A lysine on a β-strand of the target offers a binding partner a backbone to pair with, a long aliphatic stem to lean on and a positive charge. It lies between an acidic patch and a partly hydrophobic surface on the mitochondrial 3-deoxy-manno-octulosonate cytidylyltransferase of Arabidopsis thaliana, here paired with a 69-residue minibinder.

Target sequence: ARYASSRFEGKPLVQILGKPMIQRTWERSKLATTLDHIVVATDDERIAECCRGFGADVIMTSESCRNGTERCNEALEKLEKKYDVVVNIQGDEPLIEPEIIDGVVKALQVTPDAVFSTAVTSLKPEDGLDPNRVKCVVDNRGYAIYFSRGLIPYNKSGKVNPDFPYMLHLGIQSFDSKFLKVYSELQPTPLQQEEDLEQLKVLENGYKMKVIKVDHEAHGVDTPDDVEKIESLMRERNMS

Starting binder sequence: SLEFVFAKDYEEAERVIRERGEEGRARILIMVEGPLSPEEWRRLEELVREVRRRKGLSKSDFRLFQLFR

All structures and outcomes are computed rather than measured, with each effect obtained by comparing how predicted interfaces score. In the starting complex, the binder's third strand pairs with that lysine, Lys213, while its first strand rests against the target helix bearing Asp102 and Lys106. Each step mutates the parent sequence, meaning the best binder so far. Mutated residues always belong to the binder, and the residues they contact to the target.

The first step puts serine in place of Leu2, isoleucine in place of Arg63, methionine in place of Gln66 and threonine in place of Phe68. Leu2, in a loop, rests on target Asp102. On the third strand, Arg63 forms salt bridges with Glu97, Glu99 and Asp215, and Gln66 pairs backbones with Lys213. Phe68, in the following loop, covers Val138, Arg141 and Gly142. The variant is inferior by the score and has no reliable bound position. Losing both charge pairing and aromatic packing is a plausible cause.

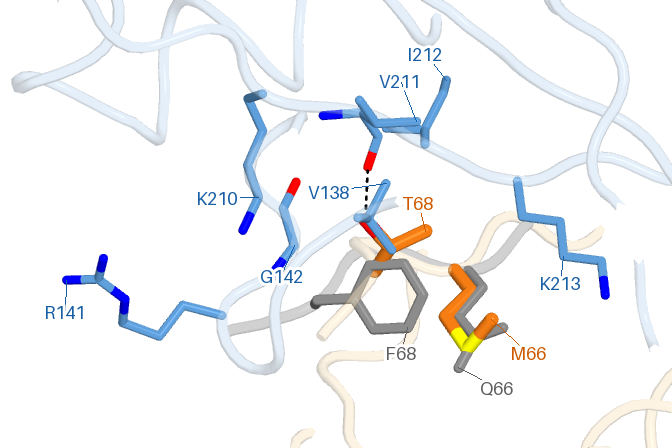
Threonine in place of Phe68 and methionine in place of Gln66, with old side chains gray, new ones orange, and target residues including Val138, Arg141 and Lys213 blue. The close-ups each come from a single predicted structure, whose polar contacts are dashed; the text follows the consensus of the predictions, so the two can differ.

Next come leucine in place of Phe6, which lies against target Lys106 from the first strand, and lysine in place of Leu29, which grazes Glu99 and Gly103 from the second. This is expected to be a much weaker binder. Its placement is uncertain, but a smaller side chain and a new charge may spoil the sheet's hydrophobic face.

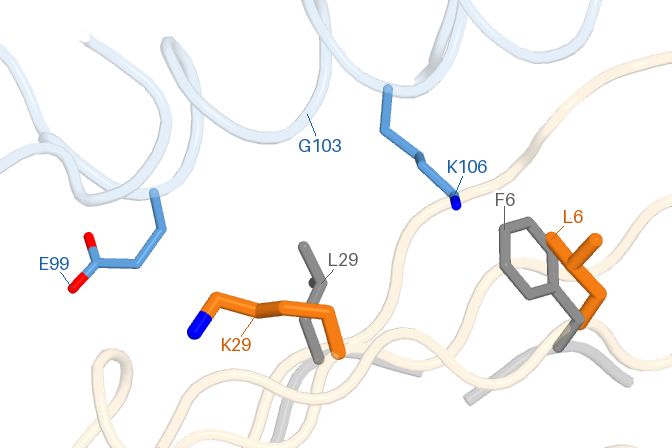
Lysine in place of Leu29 and leucine in place of Phe6, with target Glu99, Gly103 and Lys106.

The third step introduces tyrosine in place of Phe4, a first-strand contact of target Asp102 and Lys106, and tryptophan in place of the salt-bridging Arg63. By the score it is far inferior. No dependable complex emerges, perhaps because a bulky, neutral indole cannot balance the clustered carboxylates as arginine does.

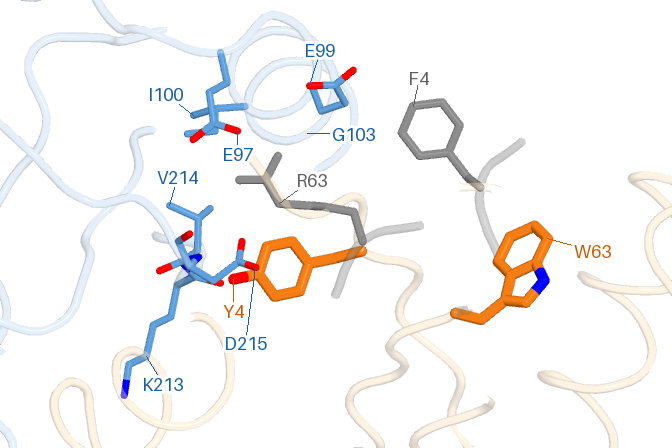
Tryptophan in place of Arg63 and tyrosine in place of Phe4, overlaid on the parent's pose, with target Glu97, Glu99 and Asp215.

On the third strand, the following step sets phenylalanine in place of Leu64 and alanine in place of Phe65. Leu64 only brushes target Asp215, whereas Phe65 sits against Glu99, Ile100, Gly103 and Val214. The score is essentially unchanged, and the parent sequence stays. Ala65 scarcely reaches Lys213 and Val214, and Phe64 remains marginal, but binder Trp41 gains packing against Val214 and Asp215, and binder Arg63 against Glu99. These neighbours may compensate for the missing ring.

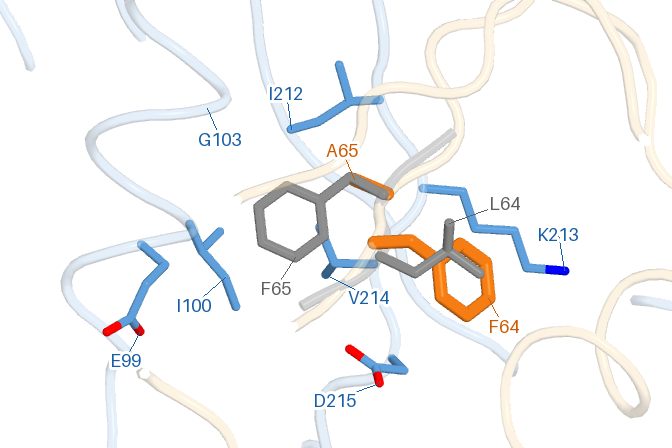
Alanine in place of Phe65 and phenylalanine in place of Leu64, with target Ile100, Val214 and Asp215.

The fifth step combines glutamate in place of Phe6, histidine in place of Arg63 and aspartate in place of Phe68, altering the partners of target Lys106, the acidic patch and the Val138 surface, respectively. A much weaker binder is expected, with no settled pose. Histidine is short and mostly neutral, and carboxylates are costly to bury, so any of the mutations could contribute.

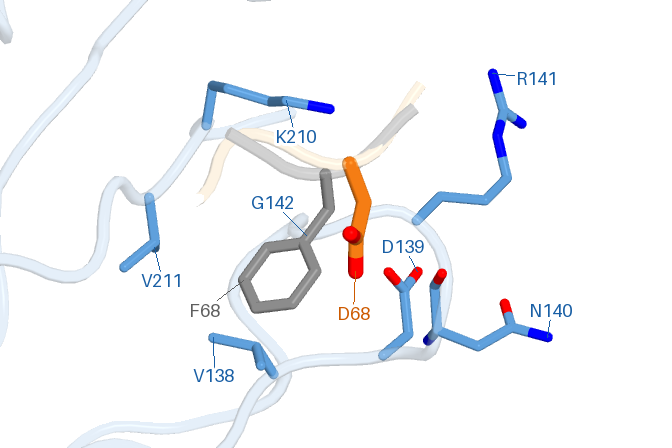
Aspartate in place of Phe68, with target Val138, Arg141 and Gly142.

Aspartate in place of Phe6 then accompanies proline in place of both Met31 and Lys59. Phe6 touches target Lys106, second-strand Met31 skims Gly103, Lys106 and Ile212, and loop residue Lys59 pairs with Glu97 and hydrogen-bonds to the Asp215 backbone. The result is far inferior by the score and cannot be placed with confidence. Proline lacks an amide hydrogen, so a disrupted sheet may compound the loss of side chains.

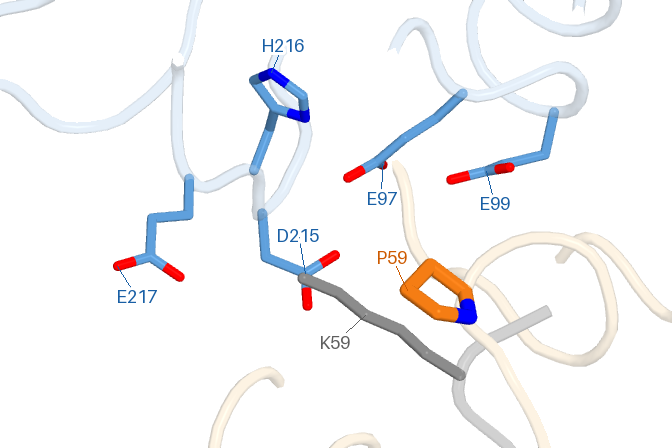
Proline in place of Lys59, with target Glu97, Glu99 and Asp215.

The seventh step has valine in place of Lys59, tyrosine in place of both Arg63 and Phe65, and glutamine in place of Arg69. Lys59 and Arg63 engage the target's acidic patch, Phe65 meets Ile100 and its neighbours, and terminal Arg69 lightly touches Asn140, Arg141 and Lys210. This variant is expected to bind much more weakly. Its orientation is unresolved, though removing positive charge opposite Glu97 is a likely factor.

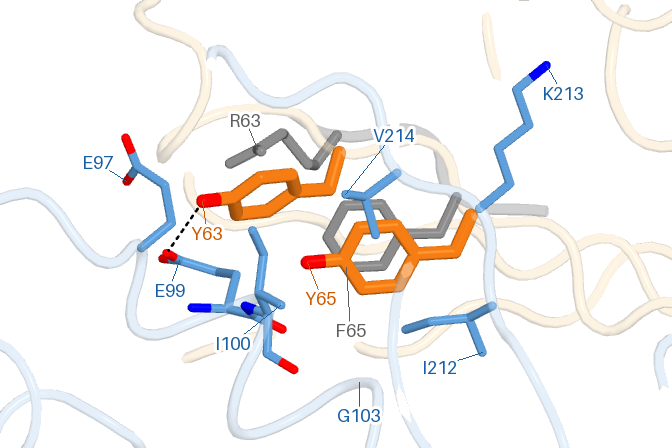
Tyrosine in place of Phe65 and of Arg63, with target Glu97, Glu99 and Ile100.

Loop mutations follow: asparagine in place of Gly34, glutamate in place of Ser60 and glutamine in place of Leu67. Gly34 has no consistent partner, Ser60 grazes target Glu99, and Leu67 leans on Ala107 and Lys210. The score marks the variant as far inferior, and no trustworthy arrangement is found. Glu60 may repel Glu99, while a polar amide may suit Ala107 poorly.

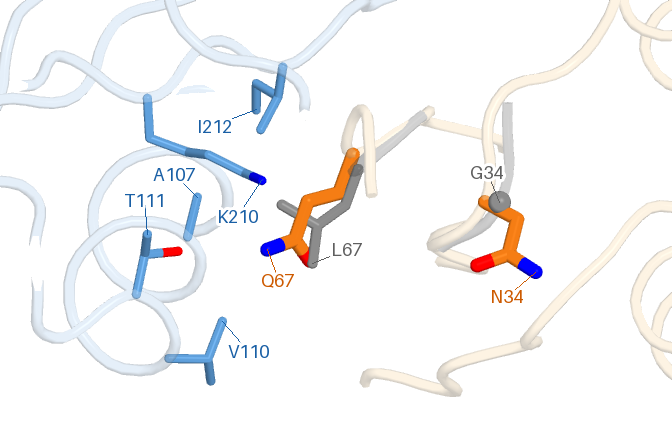
Glutamine in place of Leu67 and asparagine in place of Gly34, with target Ala107, Val110 and Lys210.

The ninth step puts glycine in place of Phe65, leucine in place of both Gln66 and Phe68, and glutamate in place of Arg69. The original segment runs from target Ile100 along Lys213 to Val138 and Arg141. The expectation is a much weaker binder, again without a definite pose. Glycine may loosen the pairing strand just as its aromatic packing is removed.

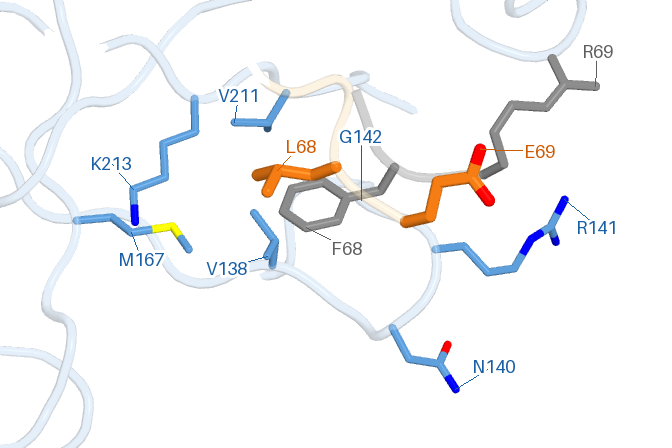
Leucine in place of Phe68 and glutamate in place of Arg69, with target Val138, Asn140 and Arg141.

Isoleucine in place of Met31, which skims the target helix and Ile212, is next paired with tryptophan in place of Gln66, the backbone partner of Lys213. The variant is about level by the score, leaving the starting design as the parent sequence. Ile31 remains peripheral, while Trp66 keeps the backbone bond and adds packing on Lys213. Binder Phe68 loses its backbone hydrogen bond to Lys210, so gains and losses may cancel.

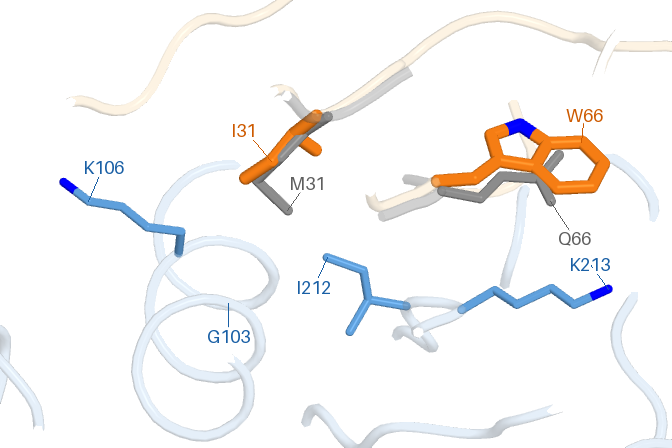
Tryptophan in place of Gln66 and isoleucine in place of Met31, with target Lys106, Ile212 and Lys213.

The eleventh step brings glutamate in place of Pro38, a second-helix residue just reaching target Pro165, and tryptophan in place of Phe68, which covers Val138, Arg141 and Gly142. This is expected to be a stronger binder and becomes the parent sequence. Glu38 rests on Pro165 and forms a salt bridge with Lys213. Trp68 retains the old contacts and extends to Met167, Val211, Ile212 and Lys213. The larger ring probably fills this surface better, although its contribution cannot be separated from that of the new charge pair.

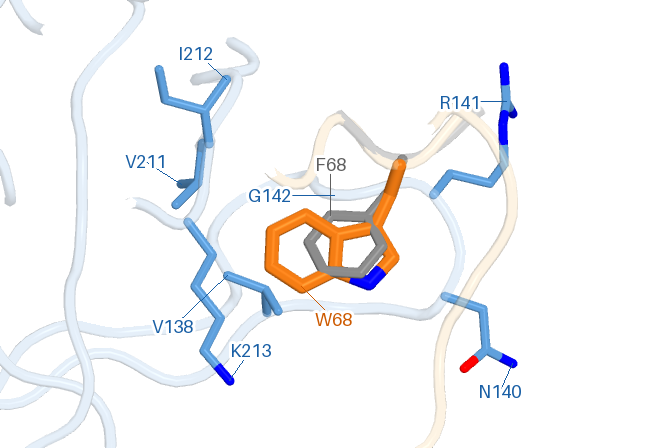
Tryptophan in place of Phe68, with target Val138, Arg141, Val211 and Ile212.

That parent receives tyrosine in place of Leu2, leucine in place of Phe4 and asparagine in place of Trp68. Leu2 and Phe4 together touch target Glu99, Asp102 and Lys106, while Trp68 spans the Val138 surface. By the score, the variant is far inferior. Tyr2 and Leu4 still meet the target helix, but Asn68 only contacts Arg141 and hydrogen-bonds to Lys210. Uncovering the hydrophobic surface probably matters, as may the lost salt bridge between binder Arg27 and target Glu99.

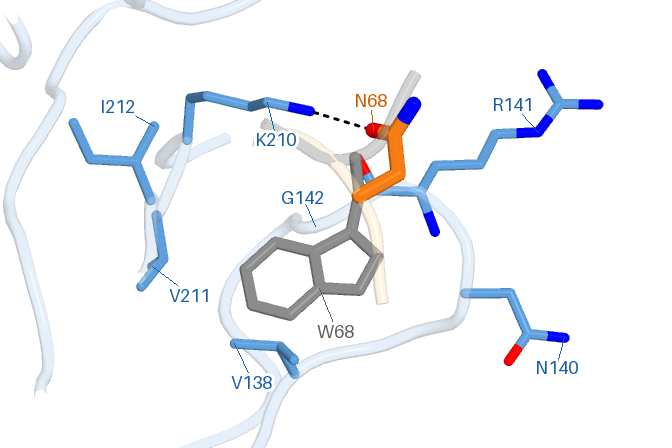
Asparagine in place of Trp68, with target Val138, Arg141 and Lys210.

The thirteenth step uses glutamate in place of Arg49, arginine in place of Gln66 and methionine in place of Trp68. Arg49, on the second helix, makes no steady contact, whereas the others both touch target Lys213, with Trp68 reaching across to Arg141. A far weaker binder is expected. Met68 keeps some hydrophobic contacts but leaves Arg141 and Val211, and Arg66 retains only the backbone bond. Lys213 also loses its salt bridge to binder Glu38 and its packing with binder Trp41, possibly because the nearby arginine disturbs it.

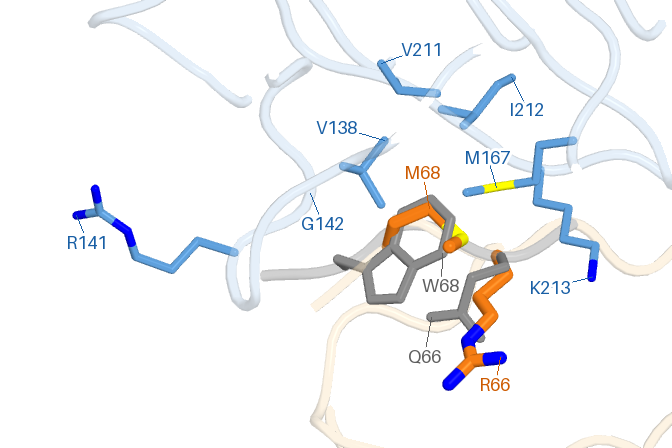
Methionine in place of Trp68 and arginine in place of Gln66, with target Val138, Met167 and Lys213.

Phenylalanine in place of Leu2, which touches target Glu99 and Asp102, then joins methionine in place of Gln66, which lies along Lys213. The pair is inferior by the score. Met66 preserves the glutamine's contacts, but Phe2 leaves Asp102, and binder Arg27 loses its salt bridge to Glu99. This suggests a poorer fit around position 2, although neither mutation is tested alone.

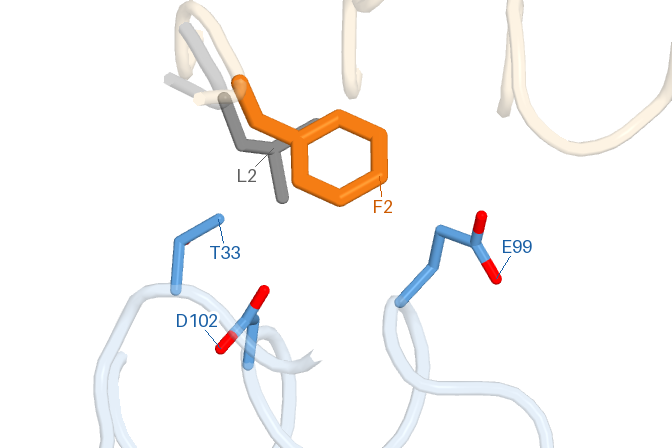
Phenylalanine in place of Leu2, with target Thr33, Glu99 and Asp102.

The fifteenth step introduces aspartate in place of Gly34, phenylalanine in place of Trp41 and tryptophan in place of Leu57. Only Trp41, on the second helix, consistently touches the target, at Lys213. The variant is superior by the score, and all three mutations carry forward. Phe41 meets Lys213, Val214 and Asp215, while loop residues Asp34 and Trp57 have no steady partners. Elsewhere, binder Leu2 and Arg27 gain contacts with target Thr33, and some polar links to Glu99 and Asp215 disappear. The smaller ring may sit better along the strand, but these mixed changes do not fully explain the gain.

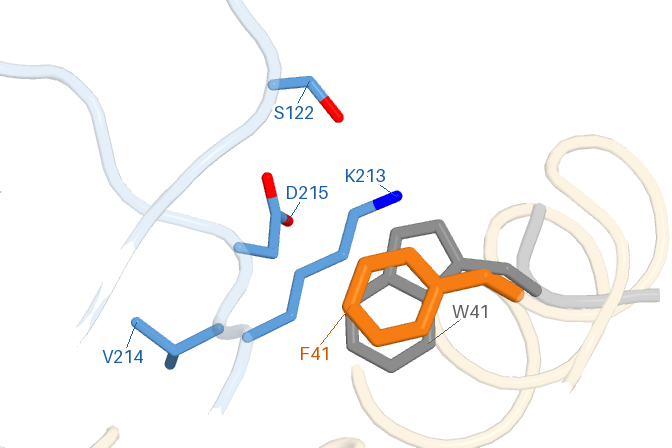
Phenylalanine in place of Trp41, with target Lys213, Val214 and Asp215.

Next are aspartate in place of both Phe6 and Trp68, and methionine in place of Arg63. In this parent, Phe6 touches target Lys106 and Val110, Arg63 bridges Glu97 and Glu99, and Trp68 covers the Val138 surface. The variant is expected to be a much weaker binder and finds no convincing position. Charging the hydrophobic contacts while neutralizing the arginine probably mismatches much of the site.

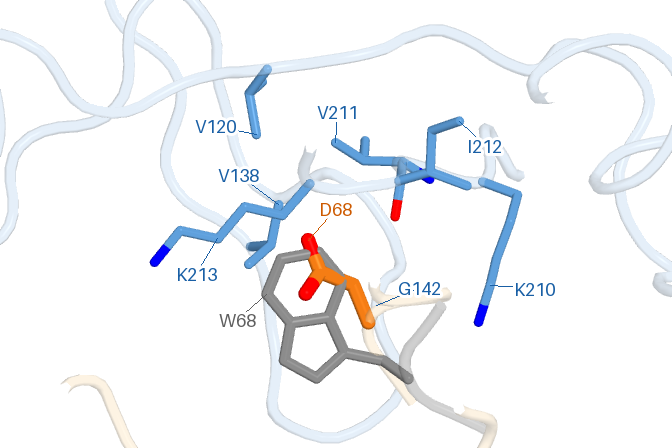
Aspartate in place of Trp68, with target Val138, Val211 and Ile212.

The seventeenth step sets tyrosine in place of Phe41, leucine in place of Glu45, glutamine in place of Lys55 and arginine in place of Ser60. On the second helix, Phe41 lies along target Lys213 to Asp215, Glu45 presses against the like-charged Asp215, and Lys55 has no regular contact. Ser60 grazes Glu99. A stronger binder is expected, and the mutations are kept. Leu45 packs against Asp215 without a competing charge, while Arg60 forms a salt bridge with Glu99 and touches target Leu31. Tyr41 retains only Lys213, so better charge complementarity is the likelier explanation, though no mutation is isolated.

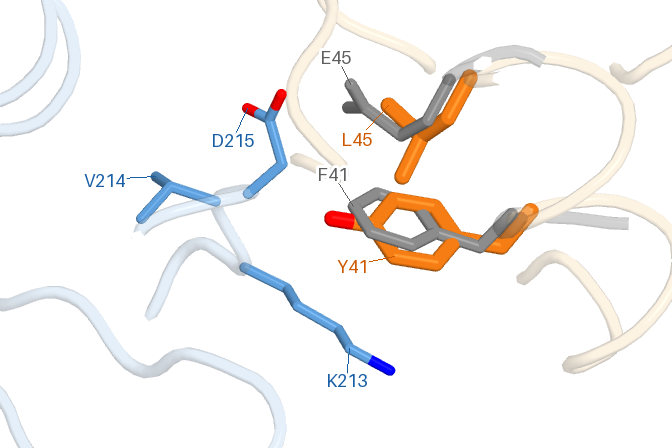
Tyrosine in place of Phe41 and leucine in place of Glu45, with target Lys213, Val214 and Asp215.

This design, combining the eleventh, fifteenth and seventeenth steps, is the best overall. It is far superior to the start by the score, and its interface is predicted with confidence.

Final binder sequence: SLEFVFAKDYEEAERVIRERGEEGRARILIMVEDPLSEEEYRRLLELVREVRRRQGWSKRDFRLFQLWR

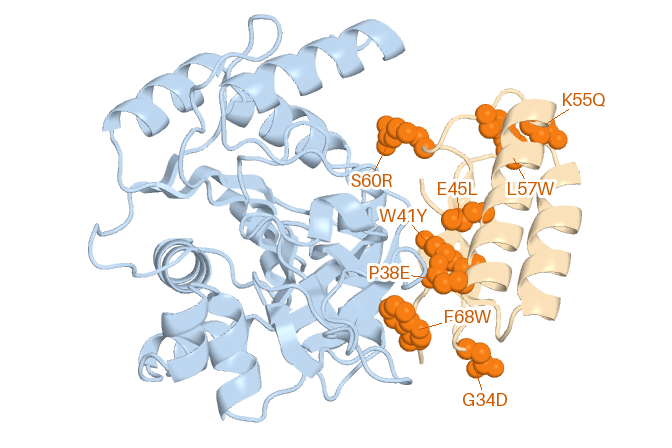
The whole final complex, with the target pale blue, the binder pale orange and side chains that differ from the start as orange spheres.

The predictions favor a binder that pairs a strand with target Lys213 through position 66 and follows it with a large aromatic residue at 68, preferably tryptophan, over Val138, Val211 and Ile212. Around the lysine, they favor glutamate at binder position 38 and an aromatic ring at 41. Opposite the target's Glu97, Glu99 and Asp215, they favor arginines at 60 and 63 and a neutral, hydrophobic residue at 45. Hydrophobic side chains at binder positions 2, 4, 6, 31, 65 and 67 cover the target helix, although alanine at 65 is tolerated alongside phenylalanine at 64.

The predictions disfavor non-aromatic residues at binder position 68, loss of Arg63, acidic residues facing the acidic patch, and charges or proline on the sheet's hydrophobic face. Because every step changes several residues, these preferences are inferences from combinations of mutations.